An arginine projects from a helix of the target, a ribbon-helix-helix domain-containing protein from Hyphomicrobiales, and meets both chains of an antibody Fv. The structures and outcomes described here come from computation and have had no experimental check.

Target: MTIRKRSVSIAGHRTSFSLEDPFLEELKNLADRRGVSFAALVRTIDAKRPPDTNLSSALRLTVLDDLKARCNAATENATSVPGDAPSQPSGSRSGTSPSS

Starting design: VH: EVKLHQSGAELVNPGASVKISCKAPGYTFTDYYMEWVKQRPGHGLEWIGEILLSVSATNYNEKFKDKATFTADTSSNTAYMQLSSLTSDDSAVYYCAKGDFRYWGQGTTVTVSS VL: DIELTQSPSSMYASLGERVTITCKASQDIENDLNWFQQKPGKSPKTLIYHAKKLLDGVPSRFSGSGSGQDYSLIISSLEFEDMGIYYCLQDYSLPYTFGGGTKLELK

Computed backbone of the complex, before any changes:
């Protein structure tokens, strides 16, 4: 598992963080679903994070919260007509080790 | 394809202020940046800055930090840019953009009388 | 600030011609480059994002290439509606910056 250092500008300053590749891929997928760049997603998360949470942790927690939300949506859909079988949340839920 | 809707053209006196609006119709969430861009006739495009609507967090291009002020109204999904102390150099078309410039407003022309 | 240098600043081309417009960044921007078209009196229209991804509804004759610092917009067979000014934009780091533009005119 590879940790990658990346940098984005926040309030006019470059900011760095380190993430394992599976978290990075999930954040890129989330950015695509929101129609924003990866850098803009990171800036959004940094702007909203609690003061006692560092950026790398906030990014991992965002991935966790996104997966939980998609899992809950899939569970709700699964209680309906069989022809409405849950849309898979991202493919990461269904067969590989998608999270760390 | 949803487009951003900007307020209409402004003709203003030097030294005045103007406030431009940009509404994203049909959206219900506010966790996105609205980008603001200046285009002068015969010049290129300049990024003015951005506002995250949900918490009104802002990033300004240093060149414009004393010229532009961003605000937002989350209930109407509308972003605002106020330009102050207008001079002829501020005569331009101003755009908003969303989705990291994937969707653009129609532009608002500001003309500062000479 | 990241500088984007577009080339050429203007060009003439014939219908059906293959057109290539380049954008060079002052540093590696990791494919965080977008291409826009602007026609006179209109707002910019996004064509390409993340260097190579075509926005929905954009004709397939448009494509993007490159990586690192060197990027290109390609029109495989020029059509009349493709006349206008083309810009690149980096969204890698703030402040976001635009190329100087390339005016594409009918020969």
């Amino acid at each position: 598992m590879t940790i990658r250092k990346r940098s984005v500008s926040i309030a006019g300053h470059r900011t760095s963080f380190s993430l394992e590749d599976p978290f990075l891929e999930e954040l890129k997928n989330l950015a695509d679903r929101r129609g924003v760049s990866f850098a803009a997603l990171v800036r959004t998360i940094d702007a909203k994070r609690p003061p006692d949470t560092n950026l790398s942790s906030a990014l991992r927690l965002t991935v966790l919260d996104d997966l939980k939300a998609r899992c809950n949506a899939a569970t709700e859909n699964a209680t309906s007509v069989p022809g409405d079988a849950p849309s898979q949340p991202s493919g990461s839920r269904s067969g590989t080790s998608p999270s760390s | 394809e949803v487009k951003l809707h900007q307020s209409g053209a402004e003709l203003v006196n030097p030294g005045a202020s103007v406030k431009i609006s940009c509404k994203a119709p049909g959206y219900t969430f506010t966790d996105y940046y609205m980008e603001w861009v200046k285009q002068r006739p015969g010049h290129g495009l300049e990024w003015i800055g951005e506002i995250l609507l949900s918490v009104s967090a802002t990033n300004y291009n240093e060149k414009f930090k004393d010229k532009a002020t961003f605000t937002a109204d989350t209930s109407s999904n509308t972003a605002y840019m106020q330009l102050s102390s207008l001079t002829s150099d501020d005569s331009a078309v101003y755009y908003c953009a969303k989705g990291d410039f994937r969707y653009w407003g129609q532009g608002t022309t500001v003309t500062v009388s000479s | 600030d990241i500088e984007l240098t577009q080339s050429p600043s203007s060009m003439y081309a014939s219908l059906g011609e293959r057109v290539t417009i380049t954008c060079k960044a002052s540093q590696d921007i990791e494919n965080d480059l977008n291409w826009f078209q602007q026609k006179p009196g209109k707002s910019p229209k996004t064509l390409i994002y993340h260097a190579k991804k075509l926005l929905d509804g954009v004709p397939s004759r448009f494509s993007g290439s490159g990586s690192g610092q060197d990027y290109s917009l390609i029109i495989s067979s020029l059509e009349f509606e493709d006349m206008g000014i083309y810009y690149c934009l980096q969204d890698y780091s703030l402040p976001y910056t635009f190329g100087g533009g390339t005016k594409l005119e009918l020969k």

Numbering runs sequentially along each chain. Binder residues are marked heavy or light, and all others belong to the target. The arginine, R43, forms a salt bridge with heavy E50 and a hydrogen bond with light Y96, while heavy Y33 and light L94 lie against it. The site also includes helical T44 and K48, a loop from G35 to S37, and strand residues R6 and S9.

Each candidate is built on the incumbent, the best design so far, which is initially the starting design.

## Candidate 1

After heavy Y33P/D100F, the binder is predicted to hold the target more loosely than the incumbent does. Heavy Y33 in CDR-H1 rests on R43 and T44, while heavy D100 in CDR-H3 hydrogen-bonds to the backbone and side chain of S37. Proline lacks the broad ring, phenylalanine lacks the polar group, and no reliable pose emerges.

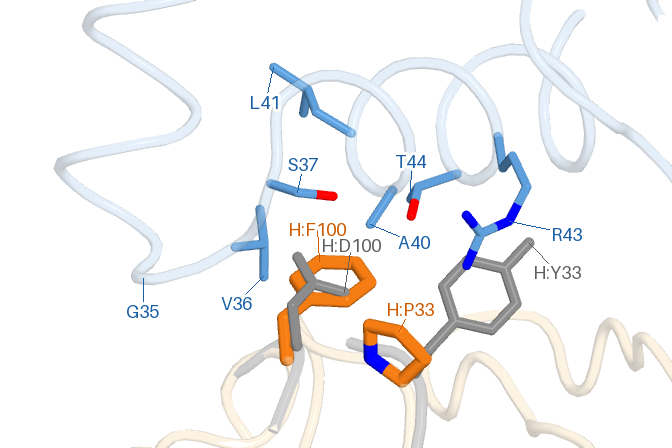
Heavy Y33P/D100F laid onto the earlier pose near S37, R43 and T44, with old side chains gray, new ones orange and target residues blue. The close-ups each come from a single predicted structure, whose polar contacts are dashed; the text follows the consensus of the predictions, so the two can differ.

## Candidate 2

With heavy Y33M/S54V, predicted binding is looser. Methionine is greasy but flexible, perhaps a poor substitute for a flat ring against R43. Heavy S54 in CDR-H2 only grazes K48, although the uncertain pose leaves valine's share unknown.

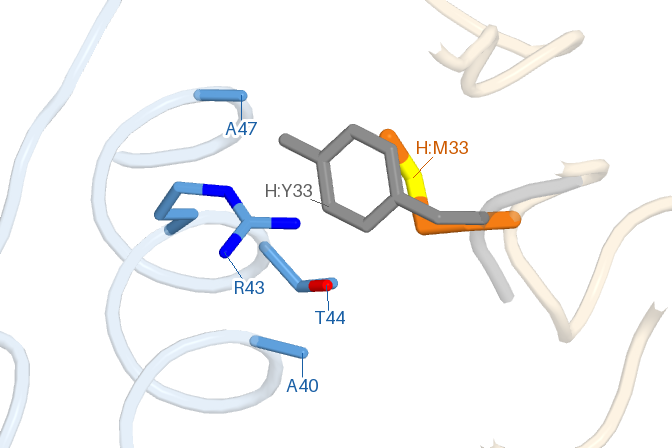
Heavy Y33M laid onto the earlier pose beside R43 and T44.

## Candidate 3

The model gives impaired binding for heavy L52Y/D100P. Heavy L52 sits against T44, where tyrosine may be too bulky, and proline cannot reproduce aspartate's side-chain hydrogen bonding to S37. The candidate finds no dependable placement.

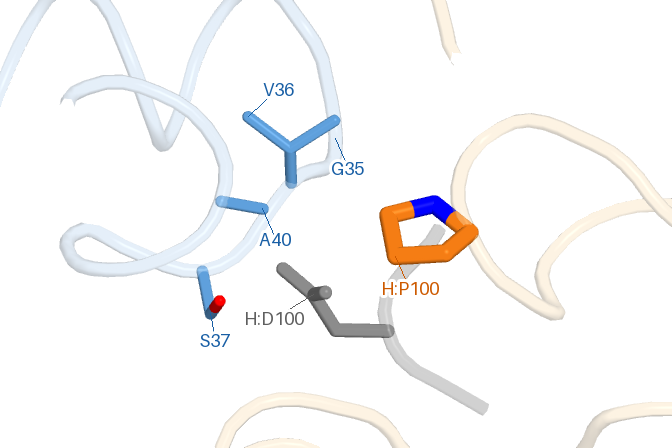
Heavy D100P beside G35, V36 and S37.

## Candidate 4

After heavy Y33K and light L94I, the predicted hold weakens and the pose becomes doubtful. Lysine would put a positive charge beside R43. Light L94 in CDR-L3 lies against S9 and R43, a fit that isoleucine's earlier branching could disturb.

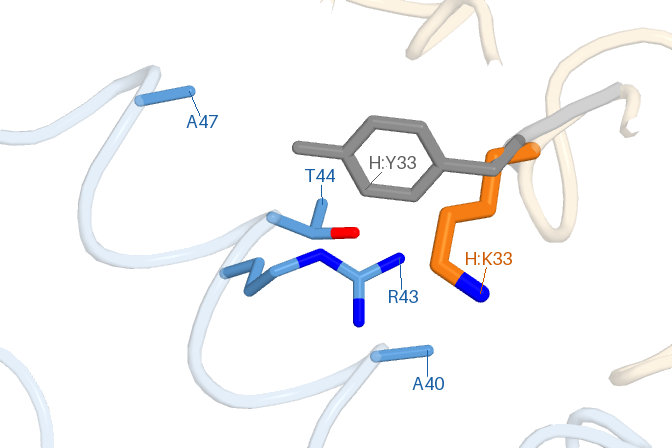
Heavy Y33K laid onto the earlier pose beside R43 and T44.

## Candidate 5

With heavy D31S and light E30L, the binder is expected to bind more loosely. These acids, in the first CDR of each chain, form salt bridges with K48 and R6 respectively. Neutral replacements can make neither, which may explain why no convincing complex forms.

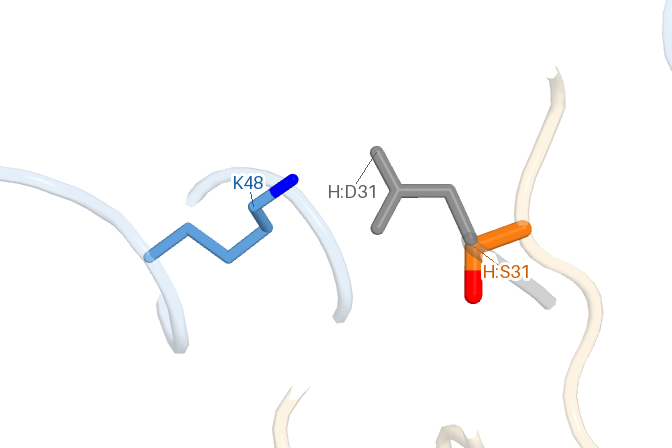
Heavy D31S laid onto the earlier pose beside K48.

## Candidate 6

Modelling heavy Y33S/N59R indicates impaired binding, without a trustworthy pose. Serine is too short to cover R43 and T44 as the ring does. Heavy N59 hydrogen-bonds to the A11 backbone, a task for which arginine may be too long.

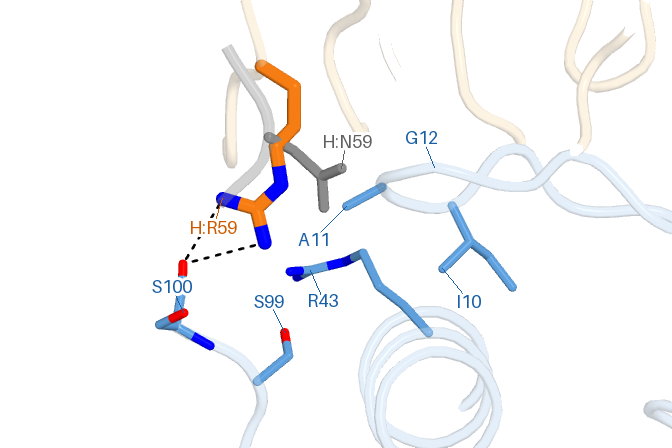
Heavy N59R near A11, G12 and R43.

## Candidate 7

After heavy Y33T/R102G, the computed grip is looser. Threonine offers R43 little surface, and glycine removes the CDR-H3 side chain that leans on G35. Either loss could account for the unsettled pose.

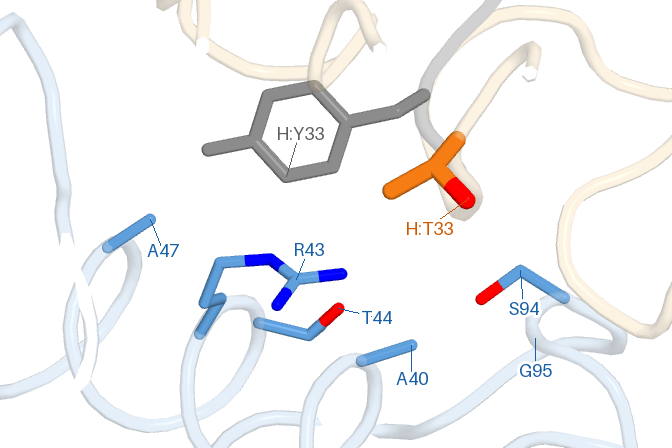
Heavy Y33T near R43, T44 and A47.

## Candidate 8

For heavy S54K and light K53V, the prediction is weaker binding with no secure placement. Light K53 in CDR-L2 pairs with the acidic D32, which valine cannot do. That seems a likelier cost than changing heavy S54, which hardly reaches K48.

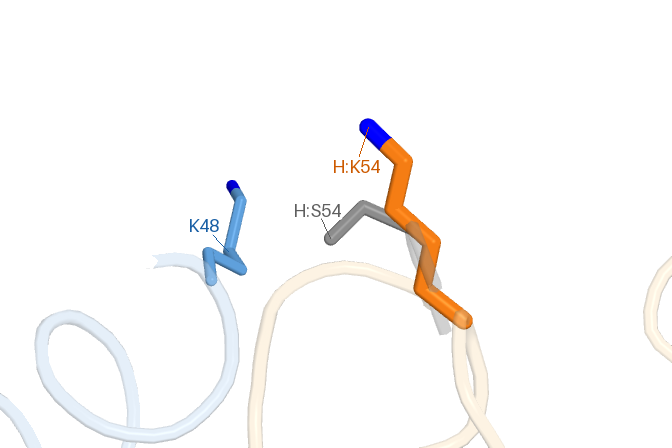
Heavy S54K beside K48.

## Candidate 9

The model reports impaired binding for heavy Y33D/L52Y. Aspartate might seem a natural partner for R43, but heavy E50 already supplies that charge. Both side chains resting on T44 change shape, and the pose cannot be trusted.

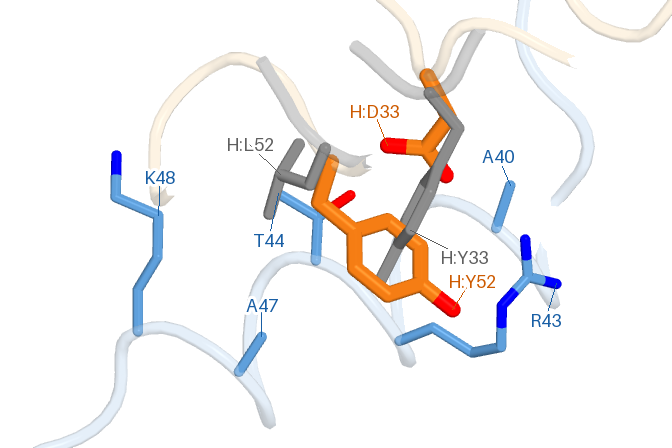
Heavy Y33D/L52Y laid onto the earlier pose near R43, T44 and K48.

## Candidate 10

After heavy R102H and light L94E, the binder is predicted to hold on less tightly. Histidine has less reach toward G35, and glutamate puts a charge where leucine offers S9 and R43 a nonpolar surface. No firm pose is available to tell these effects apart.

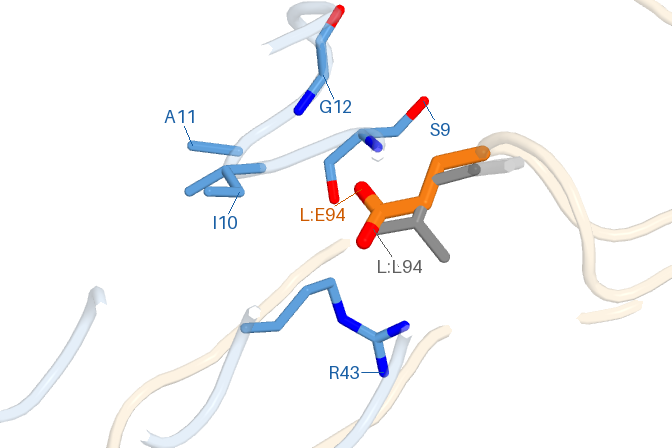
Light L94E laid onto the earlier pose near S9 and R43.

## Candidate 11

With heavy Y33F/D100S, predicted binding is tighter, and this candidate becomes the incumbent. Phenylalanine keeps a ring against R43, though contact with T44 lapses. Serine retains the hydrogen bond to the S37 backbone while giving up aspartate's other contacts, and heavy Y32 now settles against V36. An aromatic ring and a small polar group appear sufficient, but neither replacement can be credited alone.

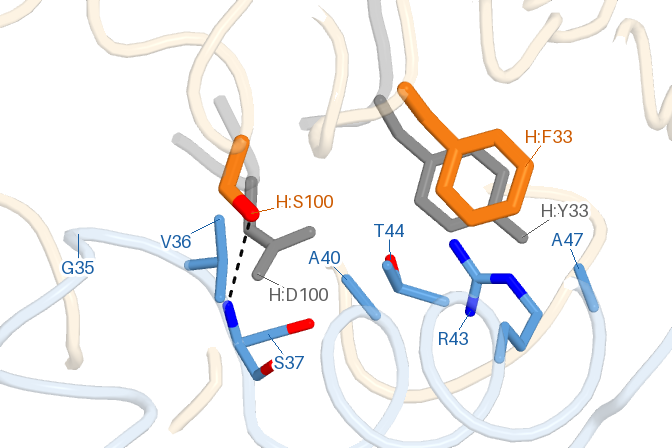
Heavy Y33F/D100S beside V36, S37, R43 and T44.

## Candidate 12

Modelled binding is impaired by light K53G/Y92R. Glycine forfeits the salt bridge to D32. Where tyrosine brushes R14 and A39, arginine gains a hydrogen bond to the S7 backbone but brings like charge close to R14. The backbone hydrogen bond between light D91 and S37 also disappears, so the costs plausibly outweigh the new bond.

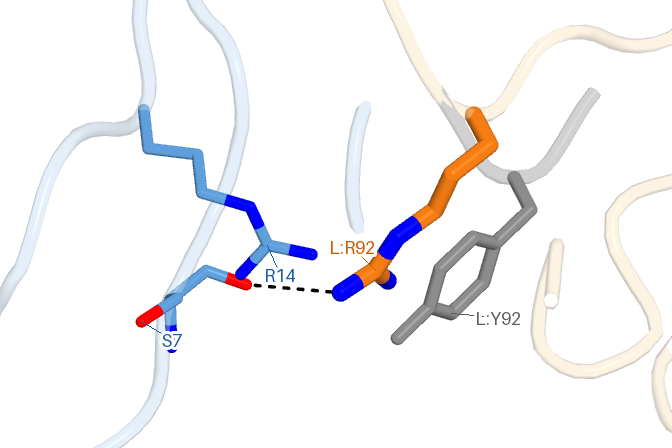
Light Y92R near S7 and R14.

## Candidate 13

After heavy G99N and light Y92F, the binder is predicted to hold on more tightly, giving a new incumbent. Asparagine makes no steady contact where glycine skimmed G35. Phenylalanine still brushes A39 but no longer R14. These contacts do not explain the gain.

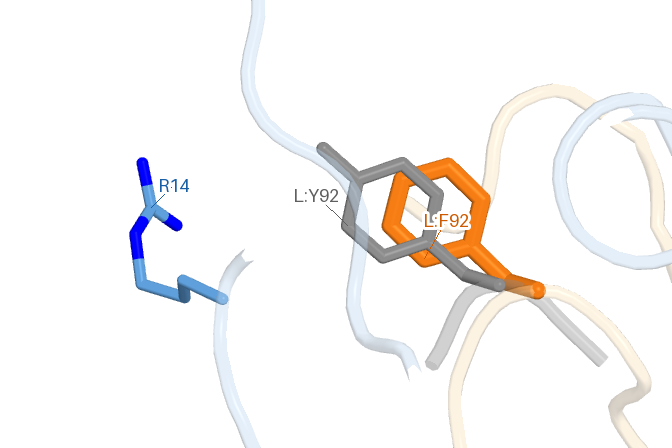
Light Y92F beside R14.

## Candidate 14

With heavy D31W and light L94F, predicted binding is far looser and no credible pose remains. Tryptophan cannot form the salt bridge to K48. Light L94 lies against R43 and hydrogen-bonds through its backbone to S9, an arrangement that a larger ring might displace.

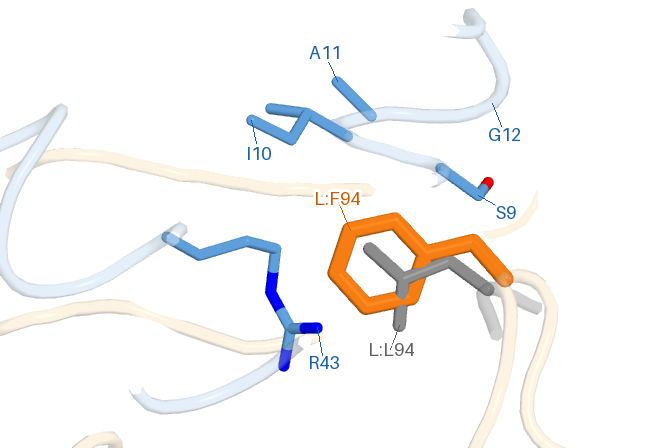
Light L94F laid onto the earlier pose near S9 and R43.

## Candidate 15

The computed result for heavy D31G and light D32E is impaired binding. The light-chain glutamate reaches further than aspartate, turning glancing contacts into packing against S37 and a hydrogen bond to the F38 backbone. Glycine, however, only skims T44 and K48, and the lost salt bridge probably matters more.

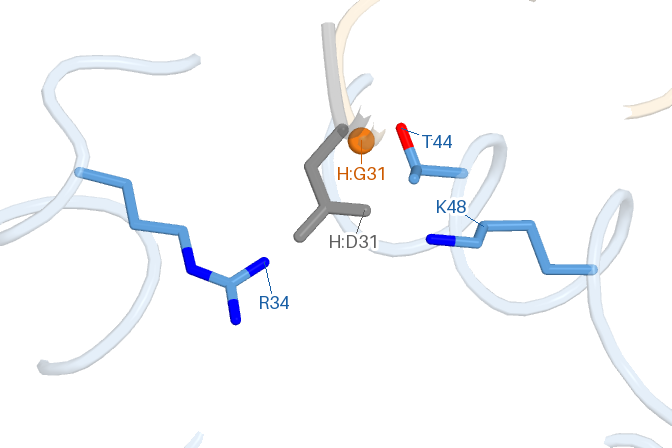
Heavy D31G near R34, T44 and K48.

## Candidate 16

After heavy F29S and light Y96D, the predicted hold tightens, and the candidate takes over as incumbent. Heavy position 29 has no steady target contact before or after, and light position 96 loses its hydrogen bond to R43. The pose shifts: heavy N99 gains a hydrogen bond to the G35 backbone and heavy S100 gains one to S37, while heavy Y32 leaves R34 and V36. The benefit may come from this reseating of CDR-H3.

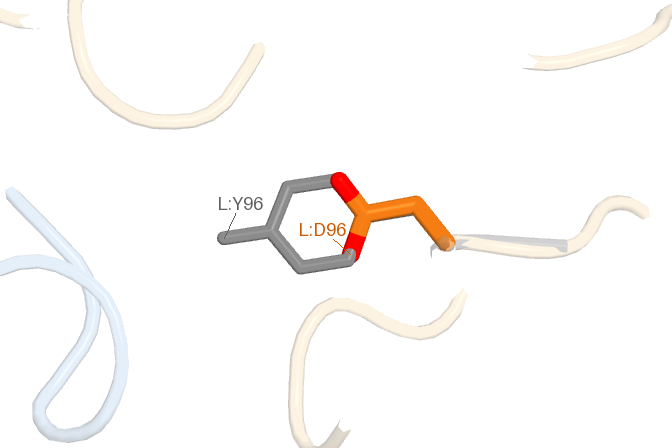
Light Y96D, with the old binder laid onto the new pose and no target residue close enough to draw.

## Candidate 17

With heavy Y32F and light D91V, the binder is expected to bind much like the incumbent, which stays. Neither heavy-chain ring touches the target steadily. Although the pose moves, valine keeps aspartate's packing and backbone hydrogen bond with S37, suggesting that this contact needs no charge.

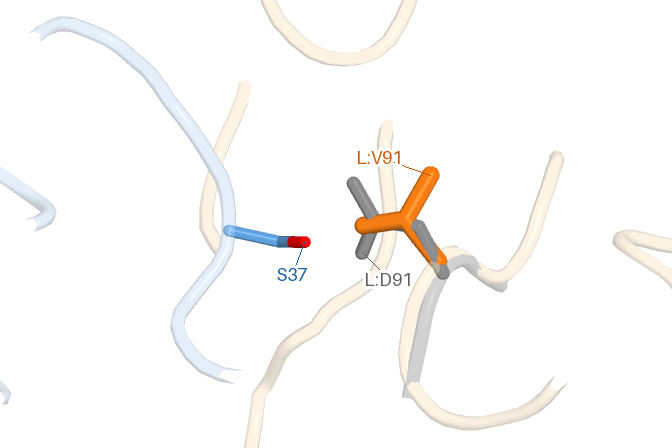
Light D91V beside S37.

## Candidate 18

The model shows essentially unaltered binding for heavy G26T/S54R, and neither replacement is kept. Heavy position 26 still lacks steady target contact. The pose shifts and arginine places like charge near K48 with no evident net penalty, perhaps because it sits at the rim.

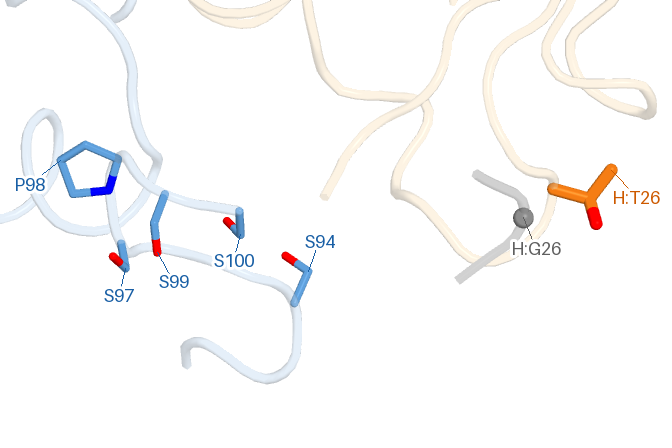
Heavy G26T near S94, S97 and P98.

## The final design

Candidate 16 is the best overall, carrying heavy F29S/Y33F/G99N/D100S and light Y92F/Y96D. Its interface is modelled with confidence, and its predicted binding is far better than the starting design's.

Final design: VH: EVKLHQSGAELVNPGASVKISCKAPGYTSTDYFMEWVKQRPGHGLEWIGEILLSVSATNYNEKFKDKATFTADTSSNTAYMQLSSLTSDDSAVYYCAKNSFRYWGQGTTVTVSS VL: DIELTQSPSSMYASLGERVTITCKASQDIENDLNWFQQKPGKSPKTLIYHAKKLLDGVPSRFSGSGSGQDYSLIISSLEFEDMGIYYCLQDFSLPDTFGGGTKLELK

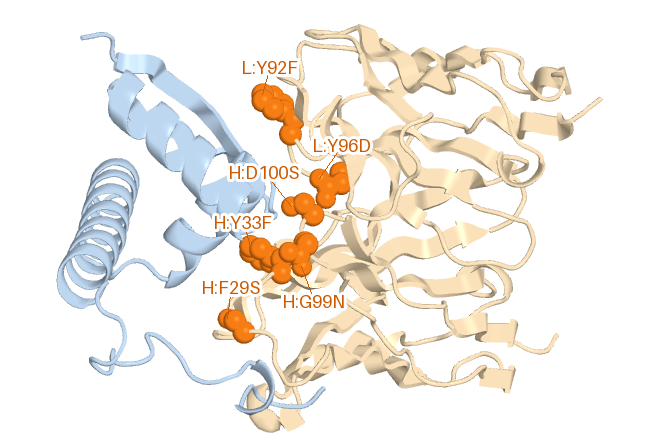
The whole final complex, with the target pale blue, the binder pale orange and side chains that differ from the start as orange spheres.

## What this target wants

The predictions favor surrounding R43 with an aromatic ring at heavy 33, an acid at heavy 50 and leucine at light 94. Heavy L52 and V55 add nonpolar packing along the helix at T44 and K48. The G35 to S37 loop suits compact hydrogen-bonding side chains, asparagine at heavy 99 and serine at heavy 100, supported by heavy R102 and the backbone of light 91. Heavy N59 and light S93 add hydrogen bonds to A11 and R14.

Complementary charges complete the favored interface: heavy D31 for K48, light E30 for R6 and light K53 for D32. Every candidate that replaces one of these three fares worse. The predictions also discourage nonaromatic residues at heavy 33, phenylalanine or proline at heavy 100, tyrosine at heavy 52, arginine at light 92, and replacing light L94 or heavy R102. Because all replacements come in pairs, these preferences remain inferences, best supported where several candidates agree.